# Tuning an antibody against a DUF2293 protein

The target was a DUF2293 domain-containing protein from Brucellaceae: MAVSAKRRKDIAQALTLLAPRMPFYDAEQIREAASAPHMRALTAQNAVRLAALAYIRHIYTDYDKLRDEGLDKDSALYWINDQVIEILNQWSATKLMSDSDHSIIP

The starting binder was an antibody Fv: VH: EVQLVESGGGLVQPGGSLKLSCAASGFTRSYYYIHWVRQASGKGLEWVGRIKMRGDSPATAYAASMRGRLTISRDDSKNTAFLQMNSLKSDDTAMYYCVIEIVDILTQWGQGTLVTVSS VL: DIVMTQSPLSLSVTPGEPASISCRSSQSLLSVYGLNFLEWYLQKPGQSPQPLIYLASIRASGVPDRFSGSGSGTDFTLKIIRVEAEDAGTYYCMQQISKSRTFGQGTRLEIK

The predicted pose of the binder on its target:
């Protein structure tokens, strides 16, 4: 067991706060990703933010396809932005991207 | 806890083939990536390629120097990635590591499996 | 491929003194989200590489605060305030902005 019960609870609470309409299936996967050991240096909210955005990008967008076709990371991110926003709206989770402050990543 | 176990290394003659395996455990629900990284004795780290696990698409990518000789594949039911190496040359002799990427970050490395290409 | 260039390639340091390792990339590693996709690894003798710094400046779990990473765009630096014997090994930078990851050549740190 690499993550404490308190940390697991904090992550679950952050997920509910940041993405209250996220489907249960997606929430299970994002909670596991946010609980990964390398995420321990981050707040629970930032761990959930990074895990959720990566999950949307790789599961619900054309990101991987565009990268395989030769687009660099920034061009692919630009192209898929509307796809990400659509998912965030469905999850009532626009707060995940409303913070443009780079300092949220310590 | 995430663990990675590589296997399949050994001694092979030039022109031969080997298939390496990387079995992942401890990350059970979501997509992840397995990367292959190699290191010749006394040399630096060289990225070989990667594959997406548990996605609709394997989303493979390879280093330019490896294209055409190496194939990365997966068996999601066993959480295992494979590195198929064909037409091996002596400069393919190296320790081969697998590395898991979770949330865009390479994190845990396996212990490595040694491939020796020698006549 | 994005070329990663480290300097120095070898460094010998007296315990307690500082060390600084530079990493330069052939292309910017700064994303549109303002994150620098640059990692630092330490490979101690006889071991697999281990993560040291994520996203140019975030220490990996268990890494002492004497280690710090800085820089943006194409120029990055790893600093060790007071080197200890356990810090010996080879340090690598790696870019993650491109799907084809590339490493620097490595910097061997020896303790006098």
């Amino acid at each position: 067991m690499a993550v404490s019960a308190k940390r697991r609870k904090d992550i679950a609470q952050a997920l509910t706060l940041l993405a209250p309409r996220m489907p249960f299936y997606d929430a299970e996967q994002i909670r596991e990703a946010a609980s990964a050991p390398h995420m321990r240096a981050l707040t629970a909210q930032n761990a959930v933010r990074l895990a959720a955005l990566a999950y949307i990008r790789h599961i619900y967008t054309d990101y991987d396809k565009l990268r395989d076709e030769g687009l660099d990371k920034d061009s692919a991110l630009y192209w898929i932005n509307d796809q990400v926003i659509e998912i965030l709206n469905q999850w009532s989770a626009t707060k995940l991207m409303s913070d443009s402050d780079h300092s949220i990543i310590p | 806890e995430v663990q990675l176990v590589e296997s399949g290394g050994g001694l092979v003659q030039p022109g031969g083939s080997l298939k390496l395996s990387c079995a992942a455990s401890g990350f059970t629900r979501s997509y992840y990536y397995i990367h292959w990284v190699r290191q010749a004795s006394g040399k630096g780290l060289e990225w070989v390629g990667r594959i997406k696990m548990r996605g609709d698409s394997p989303a493979t990518a390879y280093a330019a120097s490896m294209r055409g000789r190496l194939t990365i594949s997966r068996d999601d039911s066993k959480n295992t990635a494979f590195l198929q190496m064909n037409s091996l040359k002596s400069d393919d002799t190296a320790m081969y590591y697998c590395v898991i990427e979770i949330v865009d970050i390479l994190t845990q490395w396996g212990q490595g499996t040694l491939v020796t290409v020698s006549s | 491929d994005i070329v990663m260039t480290q300097s120095p390639l070898s460094l010998s340091v007296t315990p307690g003194e500082p060390a600084s390792i530079s990493c330069r990339s052939s292309q910017s590693l700064l994303s549109v989200y303002g994150l620098n996709f640059l990692e630092w690894y330490l490979q101690k003798p006889g071991q697999s590489p281990q993560p040291l710094i994520y996203l140019a400046s975030i220490r990996a779990s268990g890494v002492p605060d004497r280690f710090s990473g800085s820089g943006s765009g194409t120029d990055f630096t790893l600093k060790i305030i007071r080197v200890e014997a356990e810090d010996a090994g080879t340090y690598y930078c790696m870019q993650q902005i491109s799907k084809s990851r590339t490493f620097g050549q490595g910097t061997r740190l020896e303790i006098k």

The site was largely helical. The heavy chain met the target around E28 to A33, H38, and Y55 to D64, while the light chain reached target R67 and K73. Numbering is sequential along each chain.

None of these antibodies was made or assayed, so all structures and outcomes are predictions. Each round mutated the best design so far and was compared with it.

## Heavy-chain CDR-H1

Round 1 introduced heavy-chain S30I and ranked lower. Isoleucine lay against target Q29 as serine had, but heavy-chain F27 lost contact with target E32 and A33, and heavy-chain R29 lost its salt bridge to target E28. The bulkier side chain may have displaced the loop.

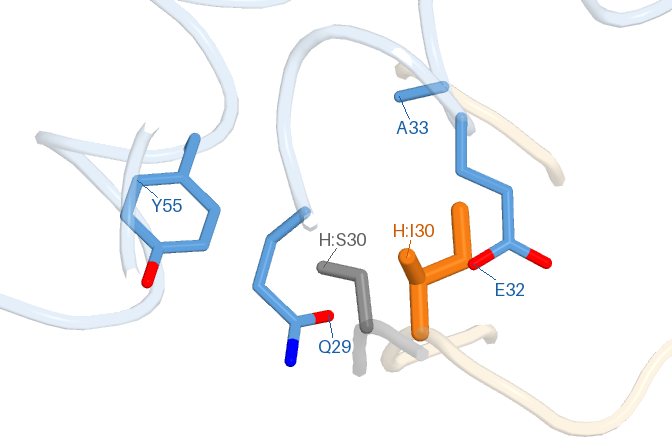
Heavy-chain S30I, with the old side chain gray, the new one orange, and target Q29, E32, A33 and Y55 blue. Each close-up shows one of several predicted models, with close polar atoms joined by dashes; the text follows the consensus of the predictions, so the two can differ.

In round 2, heavy-chain T28S was predicted to weaken binding. Threonine had hydrogen-bonded to target E32 through both backbone and side chain, whereas serine only grazed it. Hydrogen bonds appeared elsewhere, but the contacts lost in round 1 disappeared again. Threonine's methyl group probably helped orient this stretch.

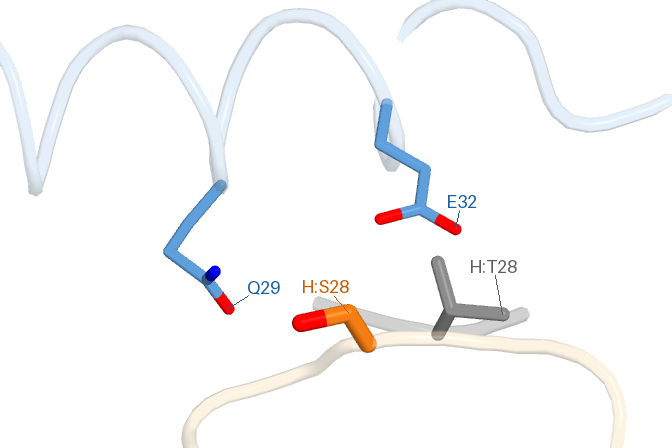
Heavy-chain T28S beside target Q29 and E32.

Heavy-chain Y33F ranked higher in round 3 and was carried forward. The ring stayed against target H58 but gave up its hydroxyl's hydrogen bonds to target H58 and D64. Heavy-chain S30 gained a hydrogen bond to target Q29, while heavy-chain Y31 lost one to target A54. Perhaps the hydroxyl's bonds had not repaid the cost of removing it from water.

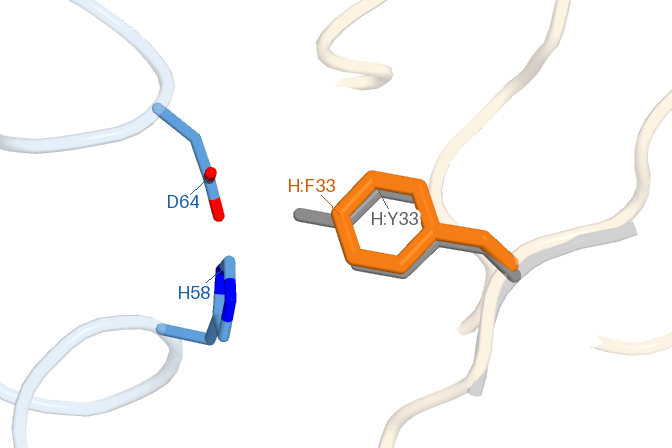
Heavy-chain Y33F with target H58 and D64.

Round 4 made the same exchange nearby, heavy-chain Y31F, and the calculation disfavored it. Both rings rested on target Y55, H58 and I59, so the contacts did not explain the difference.

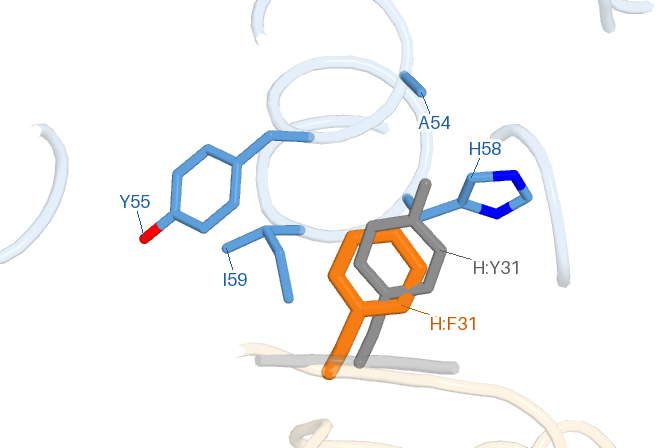
Heavy-chain Y31F among target A54, Y55, H58 and I59.

## The central helices and surrounding loops

Round 5 paired heavy-chain S57Y and V103W and ranked far lower. Heavy-chain S57 had made no lasting contact, while V103 had nestled among target A33, M39, L50 and A51. The variant could not be placed reliably on the target. Tryptophan was plausibly too large for that hydrophobic pocket, though neither mutation was tried alone.

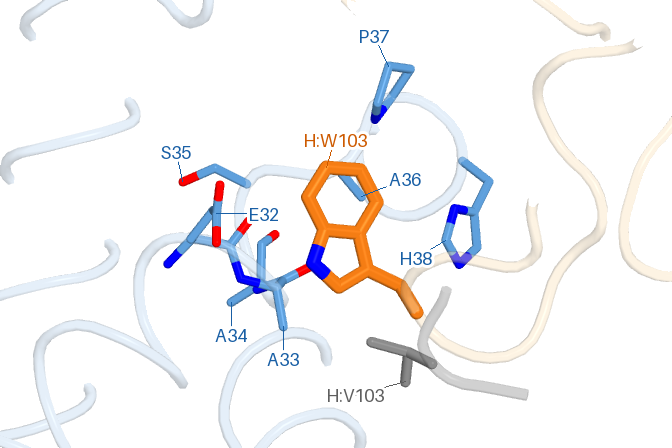
Heavy-chain V103W, laid onto the earlier design's pose, near target E32 through H38.

Light-chain F37L and Q96F, in round 6, were together disfavored. The phenylalanine at light-chain 37 had leaned on target P106, but leucine merely brushed target K73. Light-chain position 96 had no stable partner on the target before or after, and heavy-chain S30 lost its hydrogen bond to target Q29. The pair apparently gave up packing without replacing it.

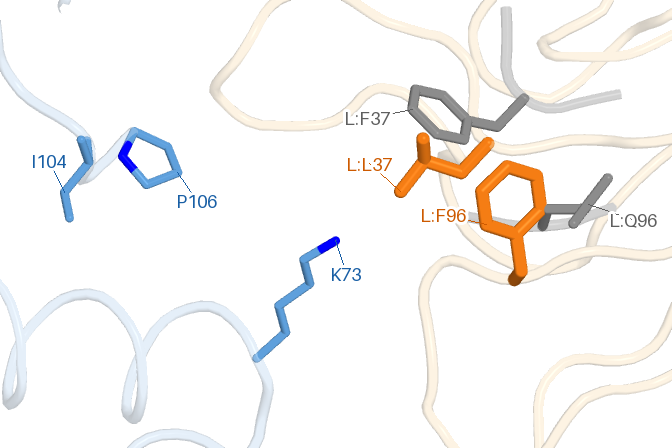
Light-chain F37L and Q96F with target K73, I104 and P106.

Round 7 combined heavy-chain Y31D with light-chain K99T and was predicted to weaken binding greatly. The tyrosine had covered target Y55, H58 and I59, and the lysine had hydrogen-bonded to the backbone of target R67. No dependable binding arrangement emerged for the variant. A small, charged aspartate seemed ill suited to that mostly hydrophobic surface, but either mutation could have contributed.

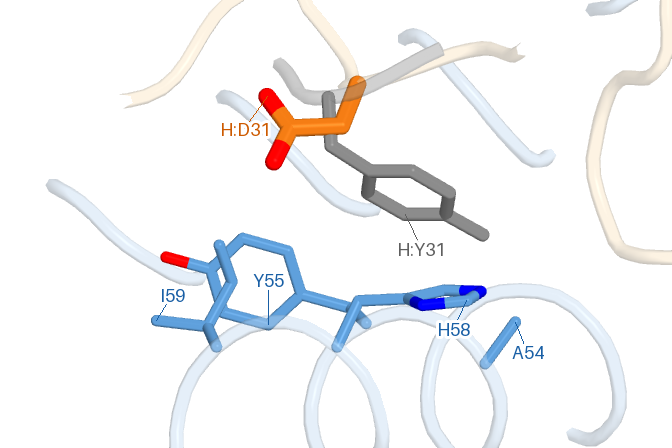
Heavy-chain Y31D near target A54, Y55, H58 and I59.

With heavy-chain F27Y and F33L, round 8 ranked far lower. The new tyrosine kept its predecessor's contacts with target E32 and A33, but the leucine scarcely reached target H58. Heavy-chain K52 also stopped packing against that histidine. This pointed to the missing ring at heavy-chain 33, without isolating it as the cause.

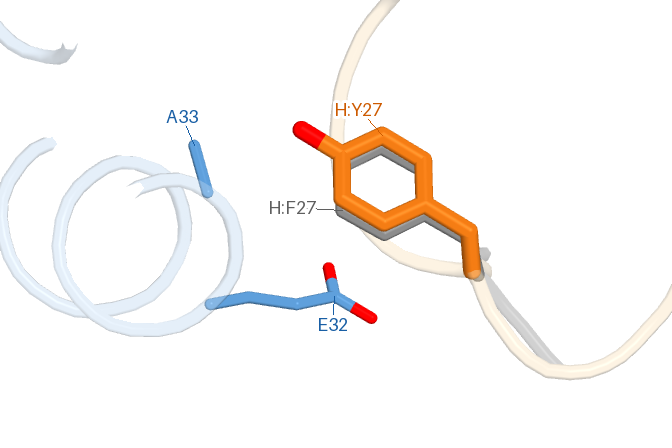
Heavy-chain F27Y beside target E32 and A33.

The calculation disfavored light-chain Q96I in round 9. Glutamine had held no consistent contact, and isoleucine only skimmed target P106. Meanwhile, heavy-chain T28 and R29 lost their backbone hydrogen bonds to target E32, suggesting an indirect effect on how the antibody sat.

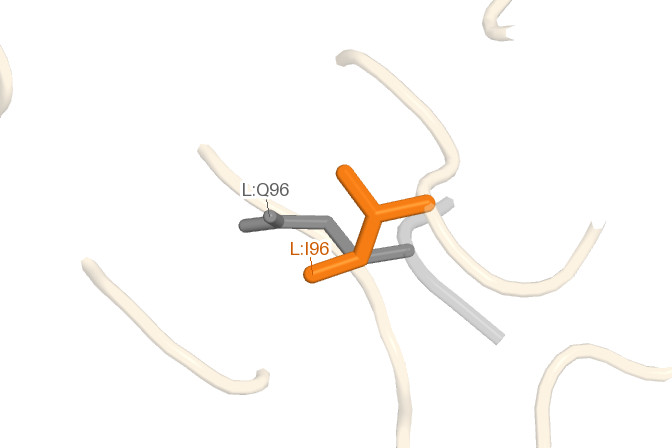
Light-chain Q96I, with no target residue near enough to draw.

## The charged stretch from target D64 to D74

Round 10 tried heavy-chain A59K with light-chain I58L and ranked lower. Lysine settled against target D64, which alanine had hardly reached, but formed no salt bridge. Leucine lost isoleucine's packing against target A41 and only grazed target L42. Some packing appeared elsewhere, while heavy-chain S30 lost its hydrogen bond to target Q29. The two mutations' effects could not be separated.

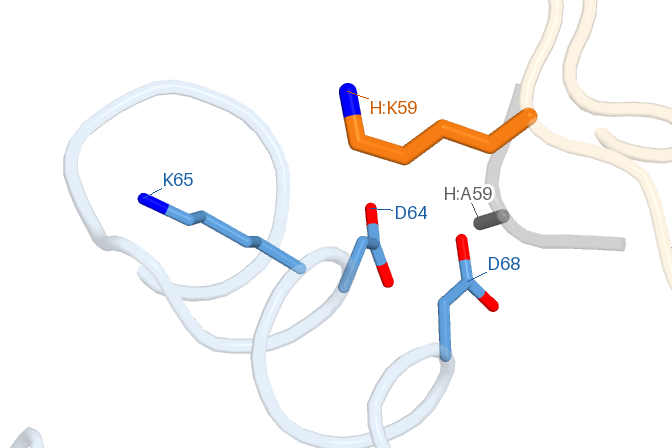
Heavy-chain A59K with target D64, K65 and D68.

Light-chain S31D, in round 11, was predicted to strengthen binding and was kept. Serine had made only glancing contact with target S103, whereas aspartate formed a salt bridge with target K73. The antibody shifted, bringing light-chain V32 onto target D74 and light-chain Y33 onto target L77, at the cost of packing against target P106 and A41. The charge pair likely anchored the loop in its new position.

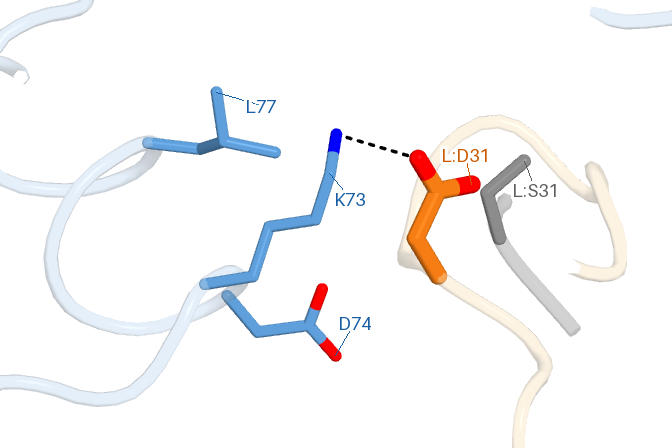
Light-chain S31D near target K73, D74 and L77, with the old binder laid onto the new pose.

## CDR-H3 and target H38

In round 12, heavy-chain I102S ranked lower. Serine retained the backbone hydrogen bond to target H38 but lost isoleucine's packing against it. Heavy-chain F27 and T28 also lost contacts with target E32. Hydrophobic bulk here may have helped seat both loops.

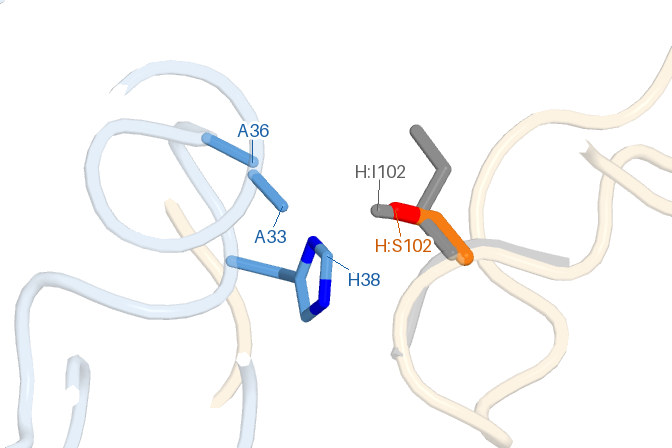
Heavy-chain I102S beside target A33, A36 and H38.

Round 13 joined heavy-chain I102T and T107H, a pair predicted to weaken binding. The new histidine kept the packing against target H38 and added a hydrogen bond. However, threonine at heavy-chain 102 lost both its packing and its backbone bond to that residue, and the same CDR-H1 contacts vanished as in round 12. Losing isoleucine was again a plausible cause.

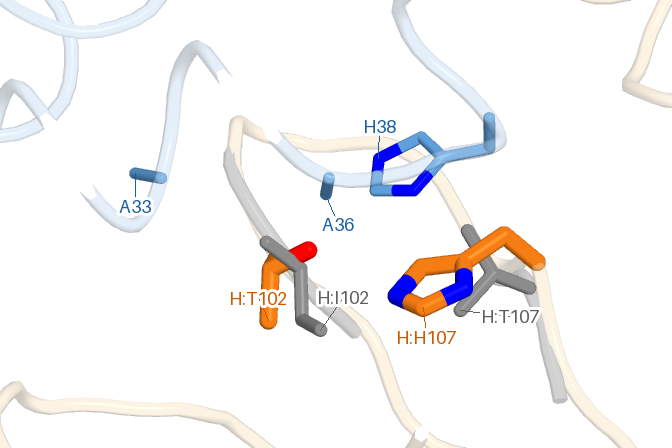
Heavy-chain I102T and T107H with target A33, A36 and H38.

Heavy-chain T107E was disfavored in round 14. Where threonine had simply rested against target H38, glutamate also hydrogen-bonded to its backbone and side chain and touched target P37. Yet heavy-chain I102 and light-chain Y54 lost their own hydrogen bonds to target H38. The new bonds appeared to displace existing ones.

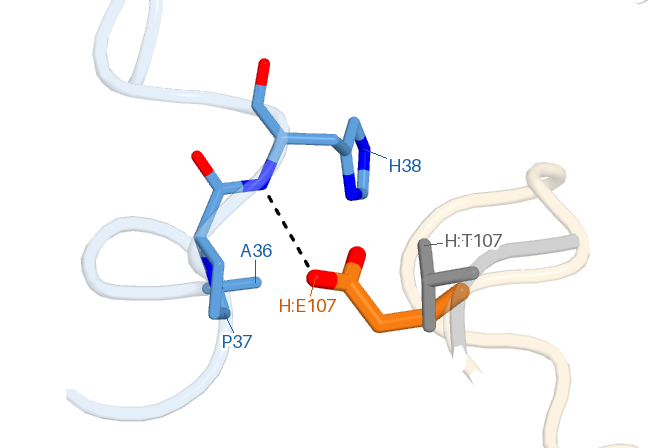
Heavy-chain T107E near target A36, P37 and H38.

## CDR-H2 and CDR-L2

Round 15 combined heavy-chain A59H with light-chain I58Y and ranked higher, so both were kept. In the best design so far, both positions had made only faint contact. Histidine now lay against target D64 and D68 and hydrogen-bonded to the latter, although heavy-chain R50 lost its salt bridge and light-chain K99 its hydrogen bond to that aspartate. Tyrosine spread across target A41, L42 and I104. The rings may have fitted these surfaces better than round 10's lysine and leucine, but the gain could be assigned only to the pair.

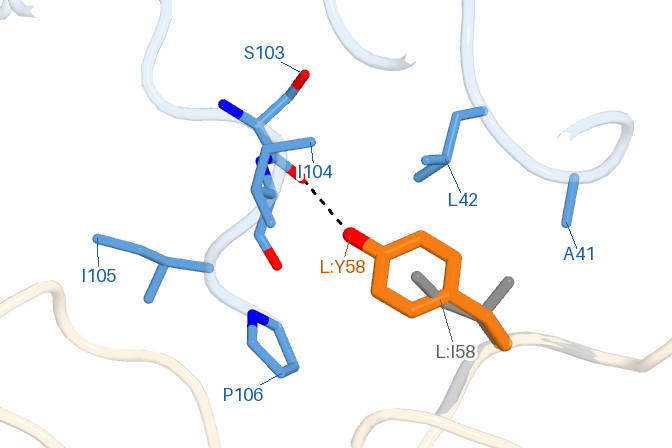
Light-chain I58Y among target A41, L42 and S103 through P106.

## The whole interface

The best design overall carried heavy-chain Y33F and A59H with light-chain S31D and I58Y. It ranked far higher than the start, and its interface was predicted with confidence.

Its sequence was: VH: EVQLVESGGGLVQPGGSLKLSCAASGFTRSYYFIHWVRQASGKGLEWVGRIKMRGDSPHTAYAASMRGRLTISRDDSKNTAFLQMNSLKSDDTAMYYCVIEIVDILTQWGQGTLVTVSS VL: DIVMTQSPLSLSVTPGEPASISCRSSQSLLDVYGLNFLEWYLQKPGQSPQPLIYLASYRASGVPDRFSGSGSGTDFTLKIIRVEAEDAGTYYCMQQISKSRTFGQGTRLEIK

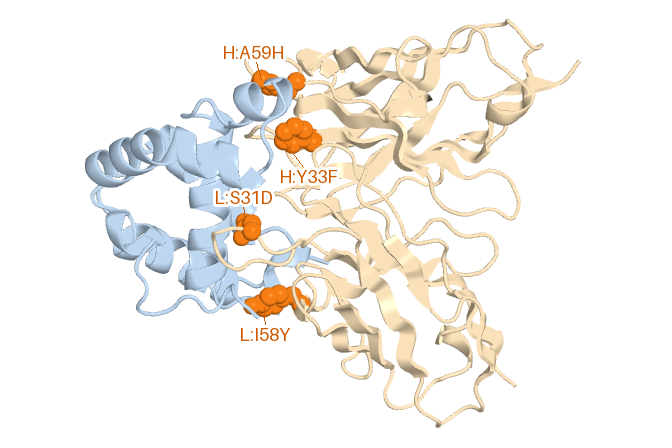
The final complex, with the target pale blue, the binder pale orange, and side chains that differ from the start as orange spheres.

In the heavy chain, the predictions favored keeping F27 through S30 against target E28 to A33, including threonine at 28 and a small serine at 30. Around target H58, they favored tyrosine at heavy-chain 31 and phenylalanine at 33. Heavy-chain K52 and D104, never mutated, supplied salt bridges to target D64 and R57, respectively. Branched hydrophobic side chains suited CDR-H3, with I102 against target H38 and heavy-chain V103 in the neighboring pocket.

Toward the edges, the calculation favored an acidic residue at light-chain 31 facing target K73. It also favored, as a pair, histidine at heavy-chain 59 beside target D68 and tyrosine at light-chain 58 over target A41, L42 and I104.

The predictions argued against small polar residues at heavy-chain 102, larger polar residues at heavy-chain 107, and hydrophobic replacements for light-chain Q96. The steepest drops came from double mutants that enlarged heavy-chain V103 or removed the ring at heavy-chain 31 or 33.